The target is the copper resistance protein CopC from Rhodospirillales: MIPRRAMFGAPLLIAGPARAHSELRSSEPANGARLTSPPEMLTLRFNEGVWLTAVTLHDEAGRSVRLPLSRDITPRPIEQLAAPALGTGAWRLEWRAISADGHPVRGTIRFTIAPMP

The starting binder is a 123-residue nanobody: EVQLVESGGGLVQPGGSLRLSCAASGFTFSDQPMSWVRQAPGKGLEWIGTILTDGSTLYNPSLKSLVTISRDNSKNTLYLQMNSLRAEDTATYYCAADDPDFYVENPDYFDYWGQGTTVTVSS

Structure prediction before any mutation:
Amino acid sequence: MIPRRAMFGAPLLIAGPARAHSELRSSEPANGARLTSPPEMLTLRFNEGVWLTAVTLHDEAGRSVRLPLSRDITPRPIEQLAAPALGTGAWRLEWRAISADGHPVRGTIRFTIAPMP
Amino acid sequence: EVQLVESGGGLVQPGGSLRLSCAASGFTFSDQPMSWVRQAPGKGLEWIGTILTDGSTLYNPSLKSLVTISRDNSKNTLYLQMNSLRAEDTATYYCAADDPDFYVENPDYFDYWGQGTTVTVSS
Repeated sequence: MIPRRAMFGAPLLIAGPARAHSELRSSEPANGARLTSPPEMLTLRFNEGVWLTAVTLHDEAGRSVRLPLSRDITPRPIEQLAAPALGTGAWRLEWRAISADGHPVRGTIRFTIAPMP
Repeated sequence: EVQLVESGGGLVQPGGSLRLSCAASGFTFSDQPMSWVRQAPGKGLEWIGTILTDGSTLYNPSLKSLVTISRDNSKNTLYLQMNSLRAEDTATYYCAADDPDFYVENPDYFDYWGQGTTVTVSS
């Protein structure tokens, strides 16, 4: 657990023109999903095109792996990534993107993998 | 402690060029996407672009023809080259990065910012 560091000289917030609201609409695995086998693909579906800039998977022990991303500079509403080999347990996927109007957005997806005997 | 320190701002005539630098410390620079953002007086934040860890670069489409972002991982330094500067490019320019230990689920801003460097374009 590492606290967020304080910023020096942080810019003042000024309300600008209306901006697009980029939101994650759905994912596979779905947020809160309980899977019986590791997924082969991870899918993120947004309400509009975004530039995905980072996807990181975290296991229960806090170990993380950053997934490789497409080099395509076109904003996309649907991003599909090959899943690495995921073991059993709780997983947290953190994603980060730039919305079509240039604002950073981010979120998380949580799922578990628990094969039945 | 994460630190981002911009430099290279100043007064420049319209049509001129300027290169800004951002010295980074306190994290593994080569592992992080890095961004430039600017704020003109009385205006909101305007994202300029983001350079990914593999060197590929995303640009604000309205600024793409005017700017080039690069990085030198051996020097932990991010660069912004600006050409053909105009009065509307007068702003404070910031470098920014996200916290690799993400714990705020949906913030509106980058986690770390420098203090900024001011560019004034005036005849």

Residues are numbered sequentially along each chain, without an antibody numbering scheme. The site on CopC spans several strands and nearby loops. It combines nonpolar surface (W51, I98 and P104, with P11 and L13 near the N-terminus) and four prominent arginines (R66, R71, R96 and R106).

At the start, the nanobody's CDR1 hydrogen-bonds to target R66, CDR2 meets target W51, T53 and R71, and CDR3 lies over target R96 and R106. Framework residues rest against target P11, W51 and I98.

All structures and binding outcomes here are computed estimates, and none has been measured. Each candidate adds a few swaps to the best design so far, and they are carried forward only if predicted binding improves.

## Candidate 1

The binder swaps are L52→Y, F102→G and Y103→F. Beforehand, binder L52 touches target T53, F102 covers target E94, R96, R106 and T108, and Y103 has no regular partner.

In our computational screen, the trio is predicted to weaken binding. No reliable complex emerges, so there are no new contacts to read. Losing the broad contact of the F102 ring is one plausible cause.

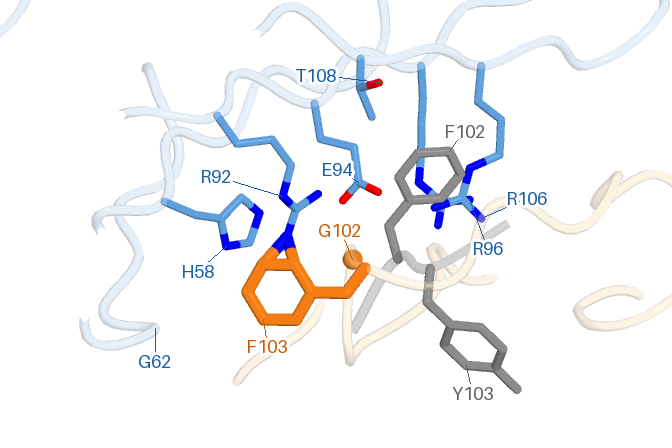
Y103→F and F102→G near target E94, R96 and R106, with old side chains gray, new ones orange and target residues blue. In every panel, a dashed line is a polar contact in that particular model; only those that persist from model to model count as bonds in the text.

## Candidate 2

F102→Y adds a hydroxyl to that same ring, and P107→D replaces a binder proline lying against target R106.

Carrying both, the binder forms a predicted interaction that roughly matches the starting one. Y102 now touches target M1, and D107 has no lasting contact. Elsewhere, binder T50 reaches target T53 and binder Q115 reaches target G9, gains that may offset the losses.

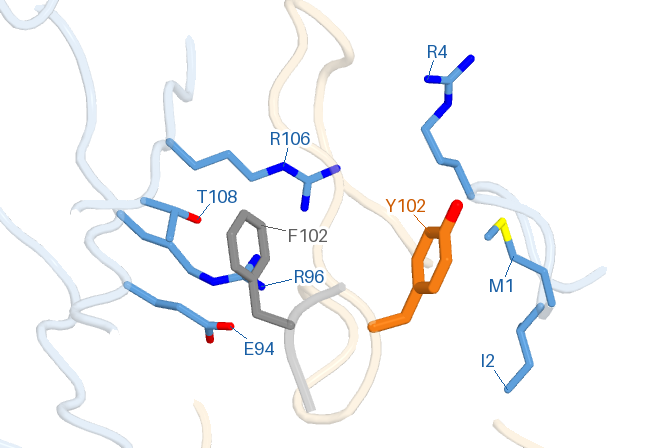
F102→Y with target M1, E94, R96 and R106.

## Candidate 3

S56→N in CDR2 accompanies Y103→F in CDR3. Neither original side chain holds a consistent contact with the target.

Predicted binding under these swaps is improved, making this the best design so far. N56 hydrogen-bonds to the backbone of target R71, F103 settles against target E94, R106 and G107, and binder Y109 gains target H103 and P104. The longer amide probably reaches where serine cannot, and the ring may sit more easily without its hydroxyl. The two contributions cannot be separated.

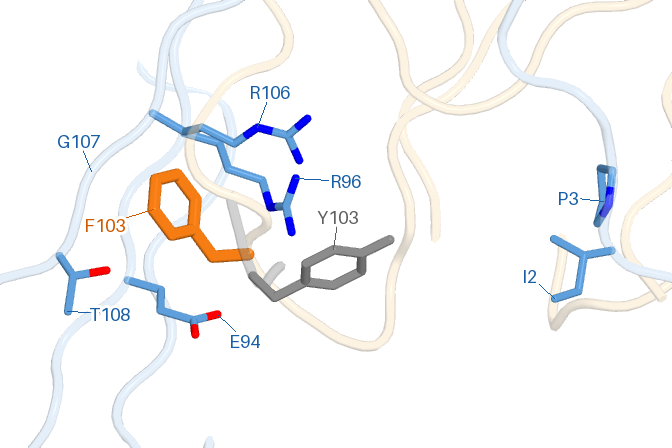
Y103→F beside target E94, R106 and G107.

## Candidate 4

Next come T57→L, P107→G and F110→M. Binder T57 grazes target I73, P107 leans on target R106, and F110 sits against target I98 and P104.

These swaps yield a binder expected to grip far less firmly than the best design so far, with no dependable placement on CopC. Flexible methionine may fill the nonpolar patch less well than a ring, and glycine may loosen CDR3.

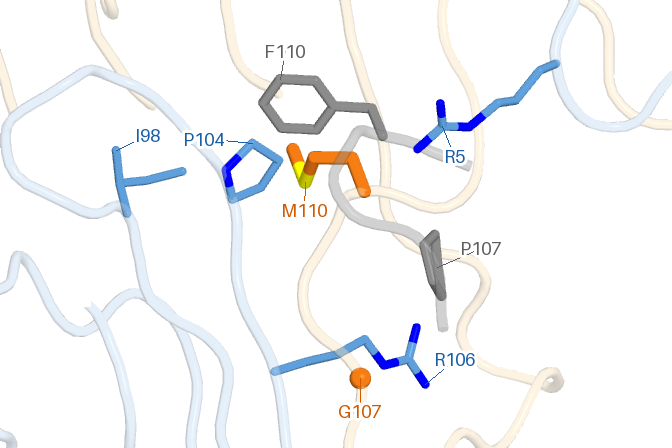
F110→M and P107→G with target I98, P104 and R106.

## Candidate 5

D98→Q replaces a binder aspartate that forms a salt bridge with target R96. F103→K replaces the ring lying on target E94, R106 and G107.

The screen predicts weaker binding. The binder shifts, with Q98 against target R96 and P104, F102 against target E94 and R96, and K103 unengaged. Removing a negative charge and adding a positive one is likely a poor trade beside the target's arginines.

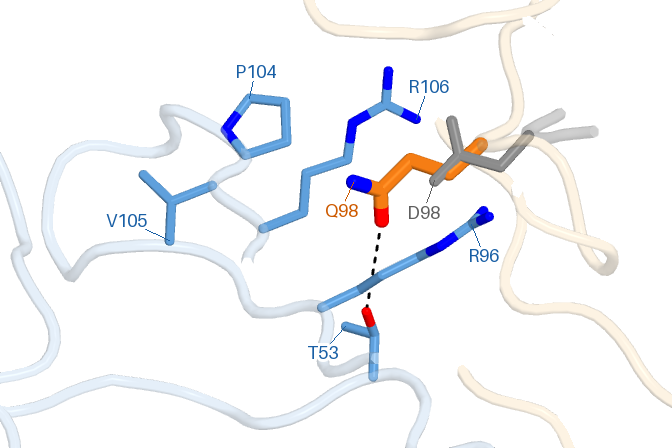
D98→Q among target R96, P104 and R106.

## Candidate 6

The swaps are L58→Y and Y109→M. Binder L58 nestles against target W51 and I73, while Y109 contacts target H103 and P104.

With this pair, the modelled interaction is much weaker than that of the best design so far, and the binder's position is uncertain. Tyrosine may be too bulky for the leucine's place, although either swap could be responsible.

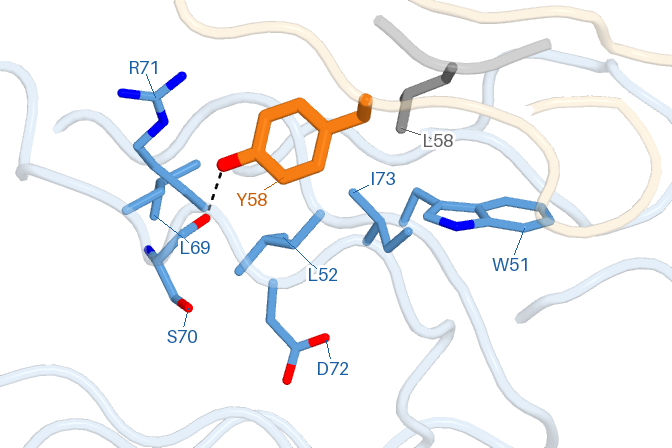
L58→Y beside target W51 and I73.

## Candidate 7

D31→W and D111→P replace two binder aspartates. D31 only brushes target R66, whereas D111 forms a salt bridge with target R106.

Computed binding is severely impaired, and no trustworthy arrangement is found. Proline cannot keep the charge pair and restricts the backbone at the base of CDR3, which could explain the loss. The large tryptophan may also contribute.

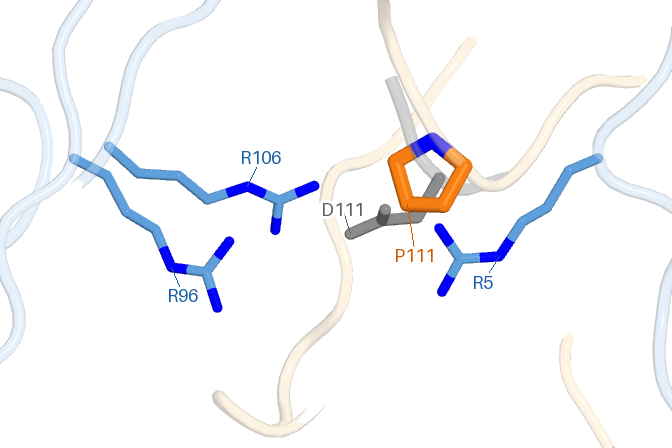
D111→P laid onto the earlier design's pose, near target R5, R96 and R106.

## Candidate 8

D108→I and Y112→F make CDR3 less polar. Binder D108 lightly touches target H103, and Y112 has no steady partner.

The resulting binder is predicted to grip about as firmly as the best design so far. In a shifted pose, I108 meets target L13 and makes a backbone hydrogen bond to target H103. F112 reaches target R5, and binder W47 reaches target D101. Evidently, new contacts need not add up to a net gain.

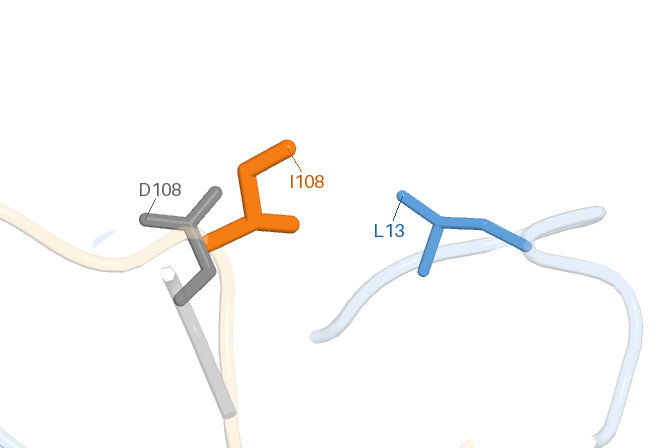
D108→I next to target L13.

## Candidate 9

F102→K is paired with P107→D. At this stage binder F102 only skims target R96 and R106, and P107 rests on that same R106.

Our screen predicts that the pair weakens binding. The binder moves: K102 makes a backbone hydrogen bond to target R96, binder D98 presses against that arginine, and D107 grazes target P104 and V105. Since P107→D is tolerated in candidate 2, suspicion falls on placing lysine near positive charges.

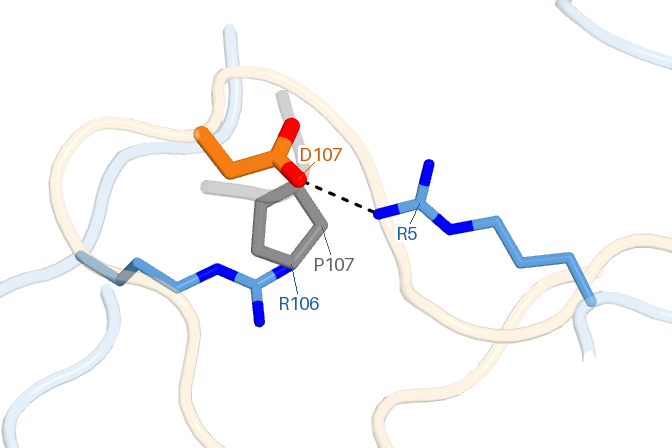
P107→D with target R5 and R106.

## Candidate 10

Three binder rings change through F103→S, F110→M and Y112→W. F103 lies on target E94, R106 and G107, F110 lies on target I98 and P104, and Y112 has no persistent contact.

Carrying these swaps, the binder forms a far weaker predicted interaction, without a well-defined complex. Removing two engaged rings is the likely cost. Both candidates containing F110→M fare badly, though neither tests it alone.

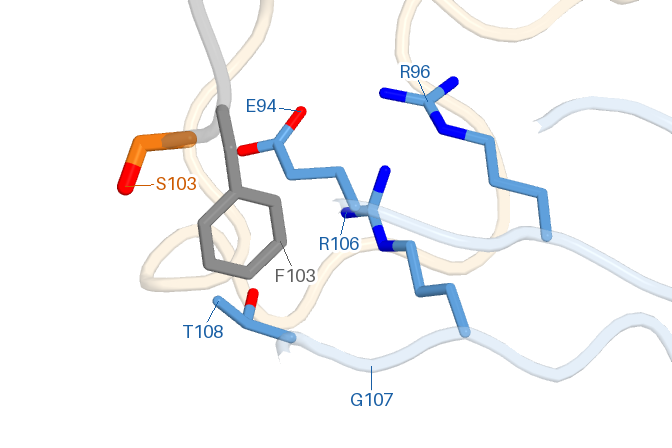
F103→S facing target E94, R106 and G107.

## Candidate 11

Here the swaps are L58→E, D108→N and Y109→R. Binder L58 contacts target W51 and I73, D108 brushes target H103, and Y109 covers target H103 and P104.

Predicted binding is greatly impaired, and the binder cannot be placed reliably. Glutamate would bring charge into a nonpolar contact, while arginine would add positive charge near an arginine-rich surface. Either could be costly.

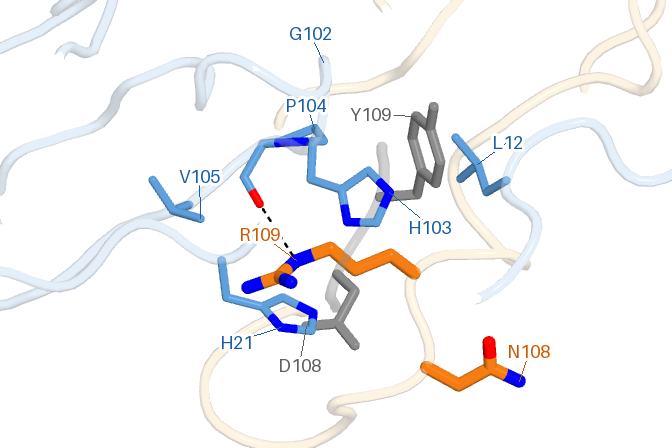
Y109→R and D108→N near target H21, H103 and P104.

## Candidate 12

T57→V alters a binder residue at the edge of target I73. Y109→G removes the side chain covering target H103 and P104.

This yields a binder expected to hold about as firmly as the best design so far. The pose shifts, with V57 still grazing target I73 and G109 just reaching target P104. The ring at 109 appears dispensable, which points toward the loss of binder L58 in candidates 6 and 11, without proving it.

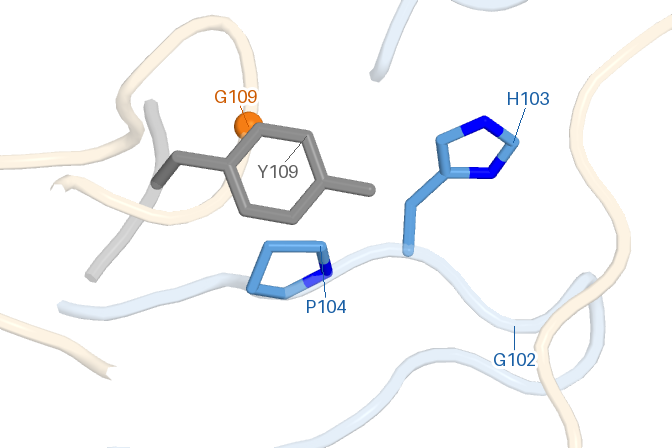
Y109→G beside target G102, H103 and P104.

## Candidate 13

P33→N and T50→R change two lightly engaged binder positions. P33 skims target T53 and R66, and T50 skims target I98.

In the screen, these swaps are predicted to weaken binding sharply, and no convincing complex results. A long, charged arginine may not fit beside target I98, or the proline may be needed to shape CDR1. A light contact does not guarantee spare room.

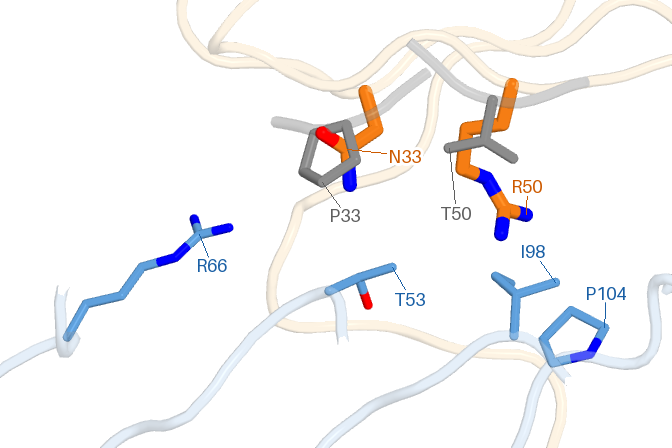
T50→R and P33→N with target T53, R66 and I98.

## Candidate 14

The swaps are T53→I and D108→V. The binder's T53, in CDR2, has no regular target contact, and its D108 just reaches target H103.

With both, the modelled interaction is stronger, and this becomes the best design so far. I53 lies against target R66, while V108 brushes target L13. Isoleucine plausibly uses the nonpolar stem of the arginine. The similar D108→I brings no gain in candidate 8, hinting that position 53 matters more, but neither swap is isolated.

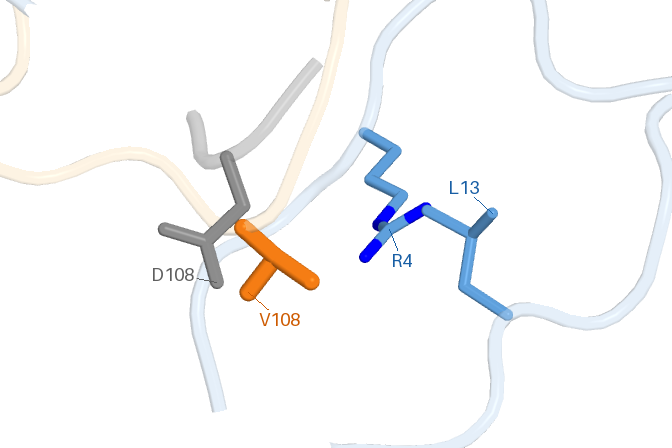
D108→V near target R4 and L13.

## Candidate 15

N56→Y comes with F103→T. Binder N56 rests on target R71 and hydrogen-bonds to its backbone, and F103 covers target R106 and G107.

Computed binding is heavily impaired. Y56 still touches target R71 but lacks the hydrogen bond, and T103 is disengaged. As the pose shifts, binder L58, P61 and F110 lose target I73, W51 and I98, respectively. One or both of the replaced residues probably help hold the wider interface in register.

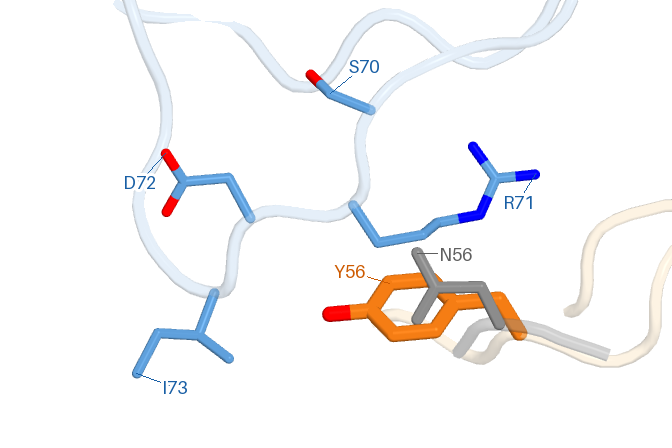
N56→Y along the target loop from S70 to I73.

## Candidate 16

This candidate combines N56→T, V104→T and P107→D. Binder N56 bonds to the backbone of target R71, V104 makes a backbone hydrogen bond to target R106, and P107 now has no stable contact.

The swaps yield a predicted grip about as firm as that of the best design so far. T56 grazes target R71 and I73, while T104 and D107 graze target R106. Both hydrogen bonds disappear, and the contacts do not explain why this costs so little.

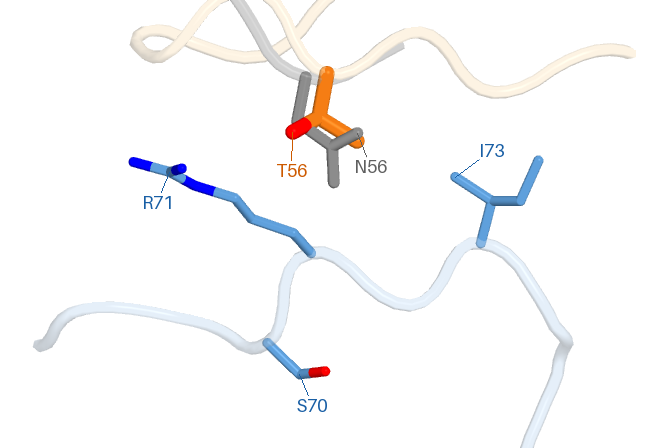
N56→T with target S70, R71 and I73.

## Candidate 17

P107→V replaces the binder's unengaged proline, and Y112→W enlarges a ring that now lies against target R5.

Our screen predicts weaker binding. V107 meets target R106 and binder F103 gains target T108, but W112 keeps only a glancing contact with target R5. Tryptophan may fit poorly here, a reading consistent with candidate 10 and with the tolerance of phenylalanine in candidate 8.

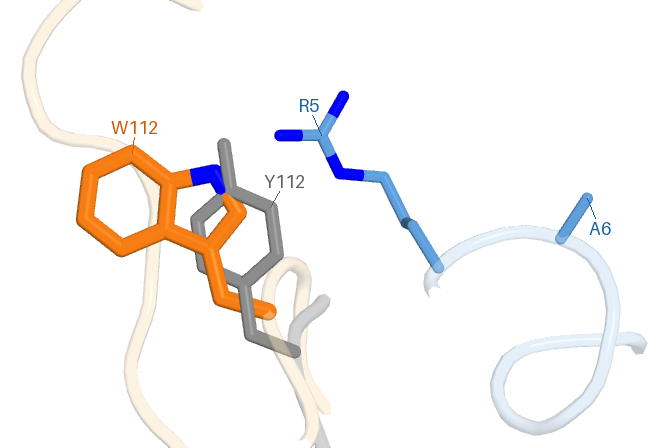
Y112→W beside target R5 and A6.

## Candidate 18

The swaps are D31→E, P107→T and Y109→L. Binder D31 makes a backbone hydrogen bond to target R66, P107 has no steady partner, and Y109 touches target L13, H103 and P104.

Carrying all three, the binder forms a stronger predicted interaction than the best design so far, and the swaps are kept. E31 retains the backbone bond, T107 rests against target R106, and L109 keeps target L13. The threonine contact may help, but valine reaches the same arginine in candidate 17, so contacts alone do not explain the gain.

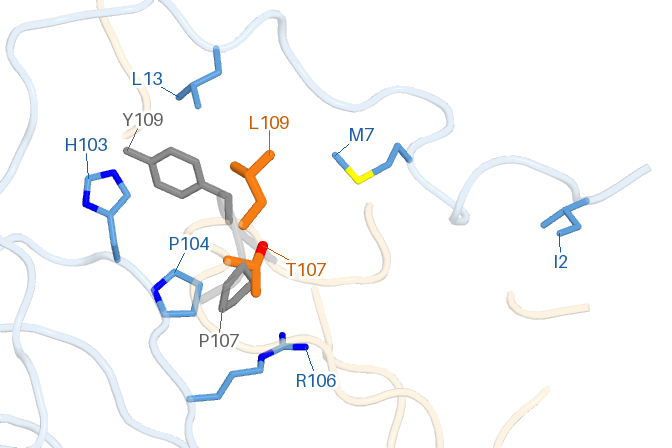
Y109→L and P107→T with target L13, H103, P104 and R106.

## What the predictions favor

Candidate 18 is the best design overall, with predicted binding far stronger than at the start. It carries D31→E, T53→I, S56→N, Y103→F, P107→T, D108→V and Y109→L.

Its sequence is: EVQLVESGGGLVQPGGSLRLSCAASGFTFSEQPMSWVRQAPGKGLEWIGTILIDGNTLYNPSLKSLVTISRDNSKNTLYLQMNSLRAEDTATYYCAADDPDFFVENTVLFDYWGQGTTVTVSS

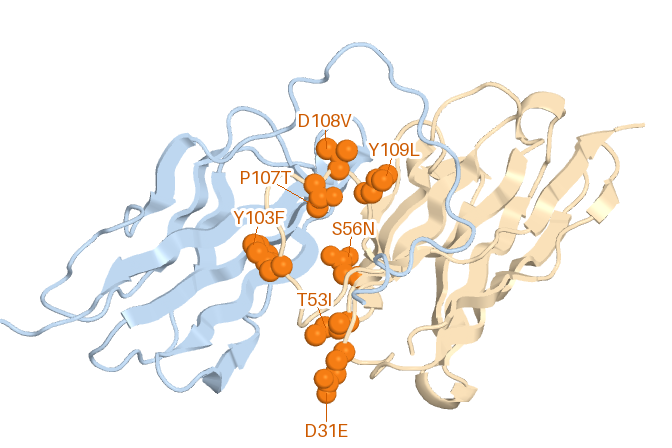
The whole final complex, with the target pale blue, the binder pale orange and side chains that differ from the start as orange spheres.

The predictions favor a binder that meets CopC's arginines with both charge and packing. Binder D54 pairs with target R71, D98 with target R96 and R106, and D111 with target R106. Phenylalanine at binder position 103 spreads over target E94, R96 and R106 to T108, and every candidate replacing it with a small polar or charged residue fares worse. In CDR2, the favored combination sets isoleucine at 53 against target R66 and asparagine at 56 against target R71, although threonine is tolerated at 56.

The nonpolar patches are best served by keeping binder L58 on target W51 and I73, and F110 on target I98 and P104. The framework, never varied here, adds W47 and P61 against target W51, and L45, Y94 and W113 against target P11. There is more freedom at binder positions 107 to 109, where threonine, valine and leucine do well together.

The predictions disfavor combinations that add positive charge, remove the aspartates at binder 98 or 111, or introduce bulkier residues at 50, 58 or 112. Because every swap is tested alongside others, these preferences remain inferences. Together they favor acidic partners for the target's arginines, supported by snug nonpolar side chains at binder positions 58, 103 and 110.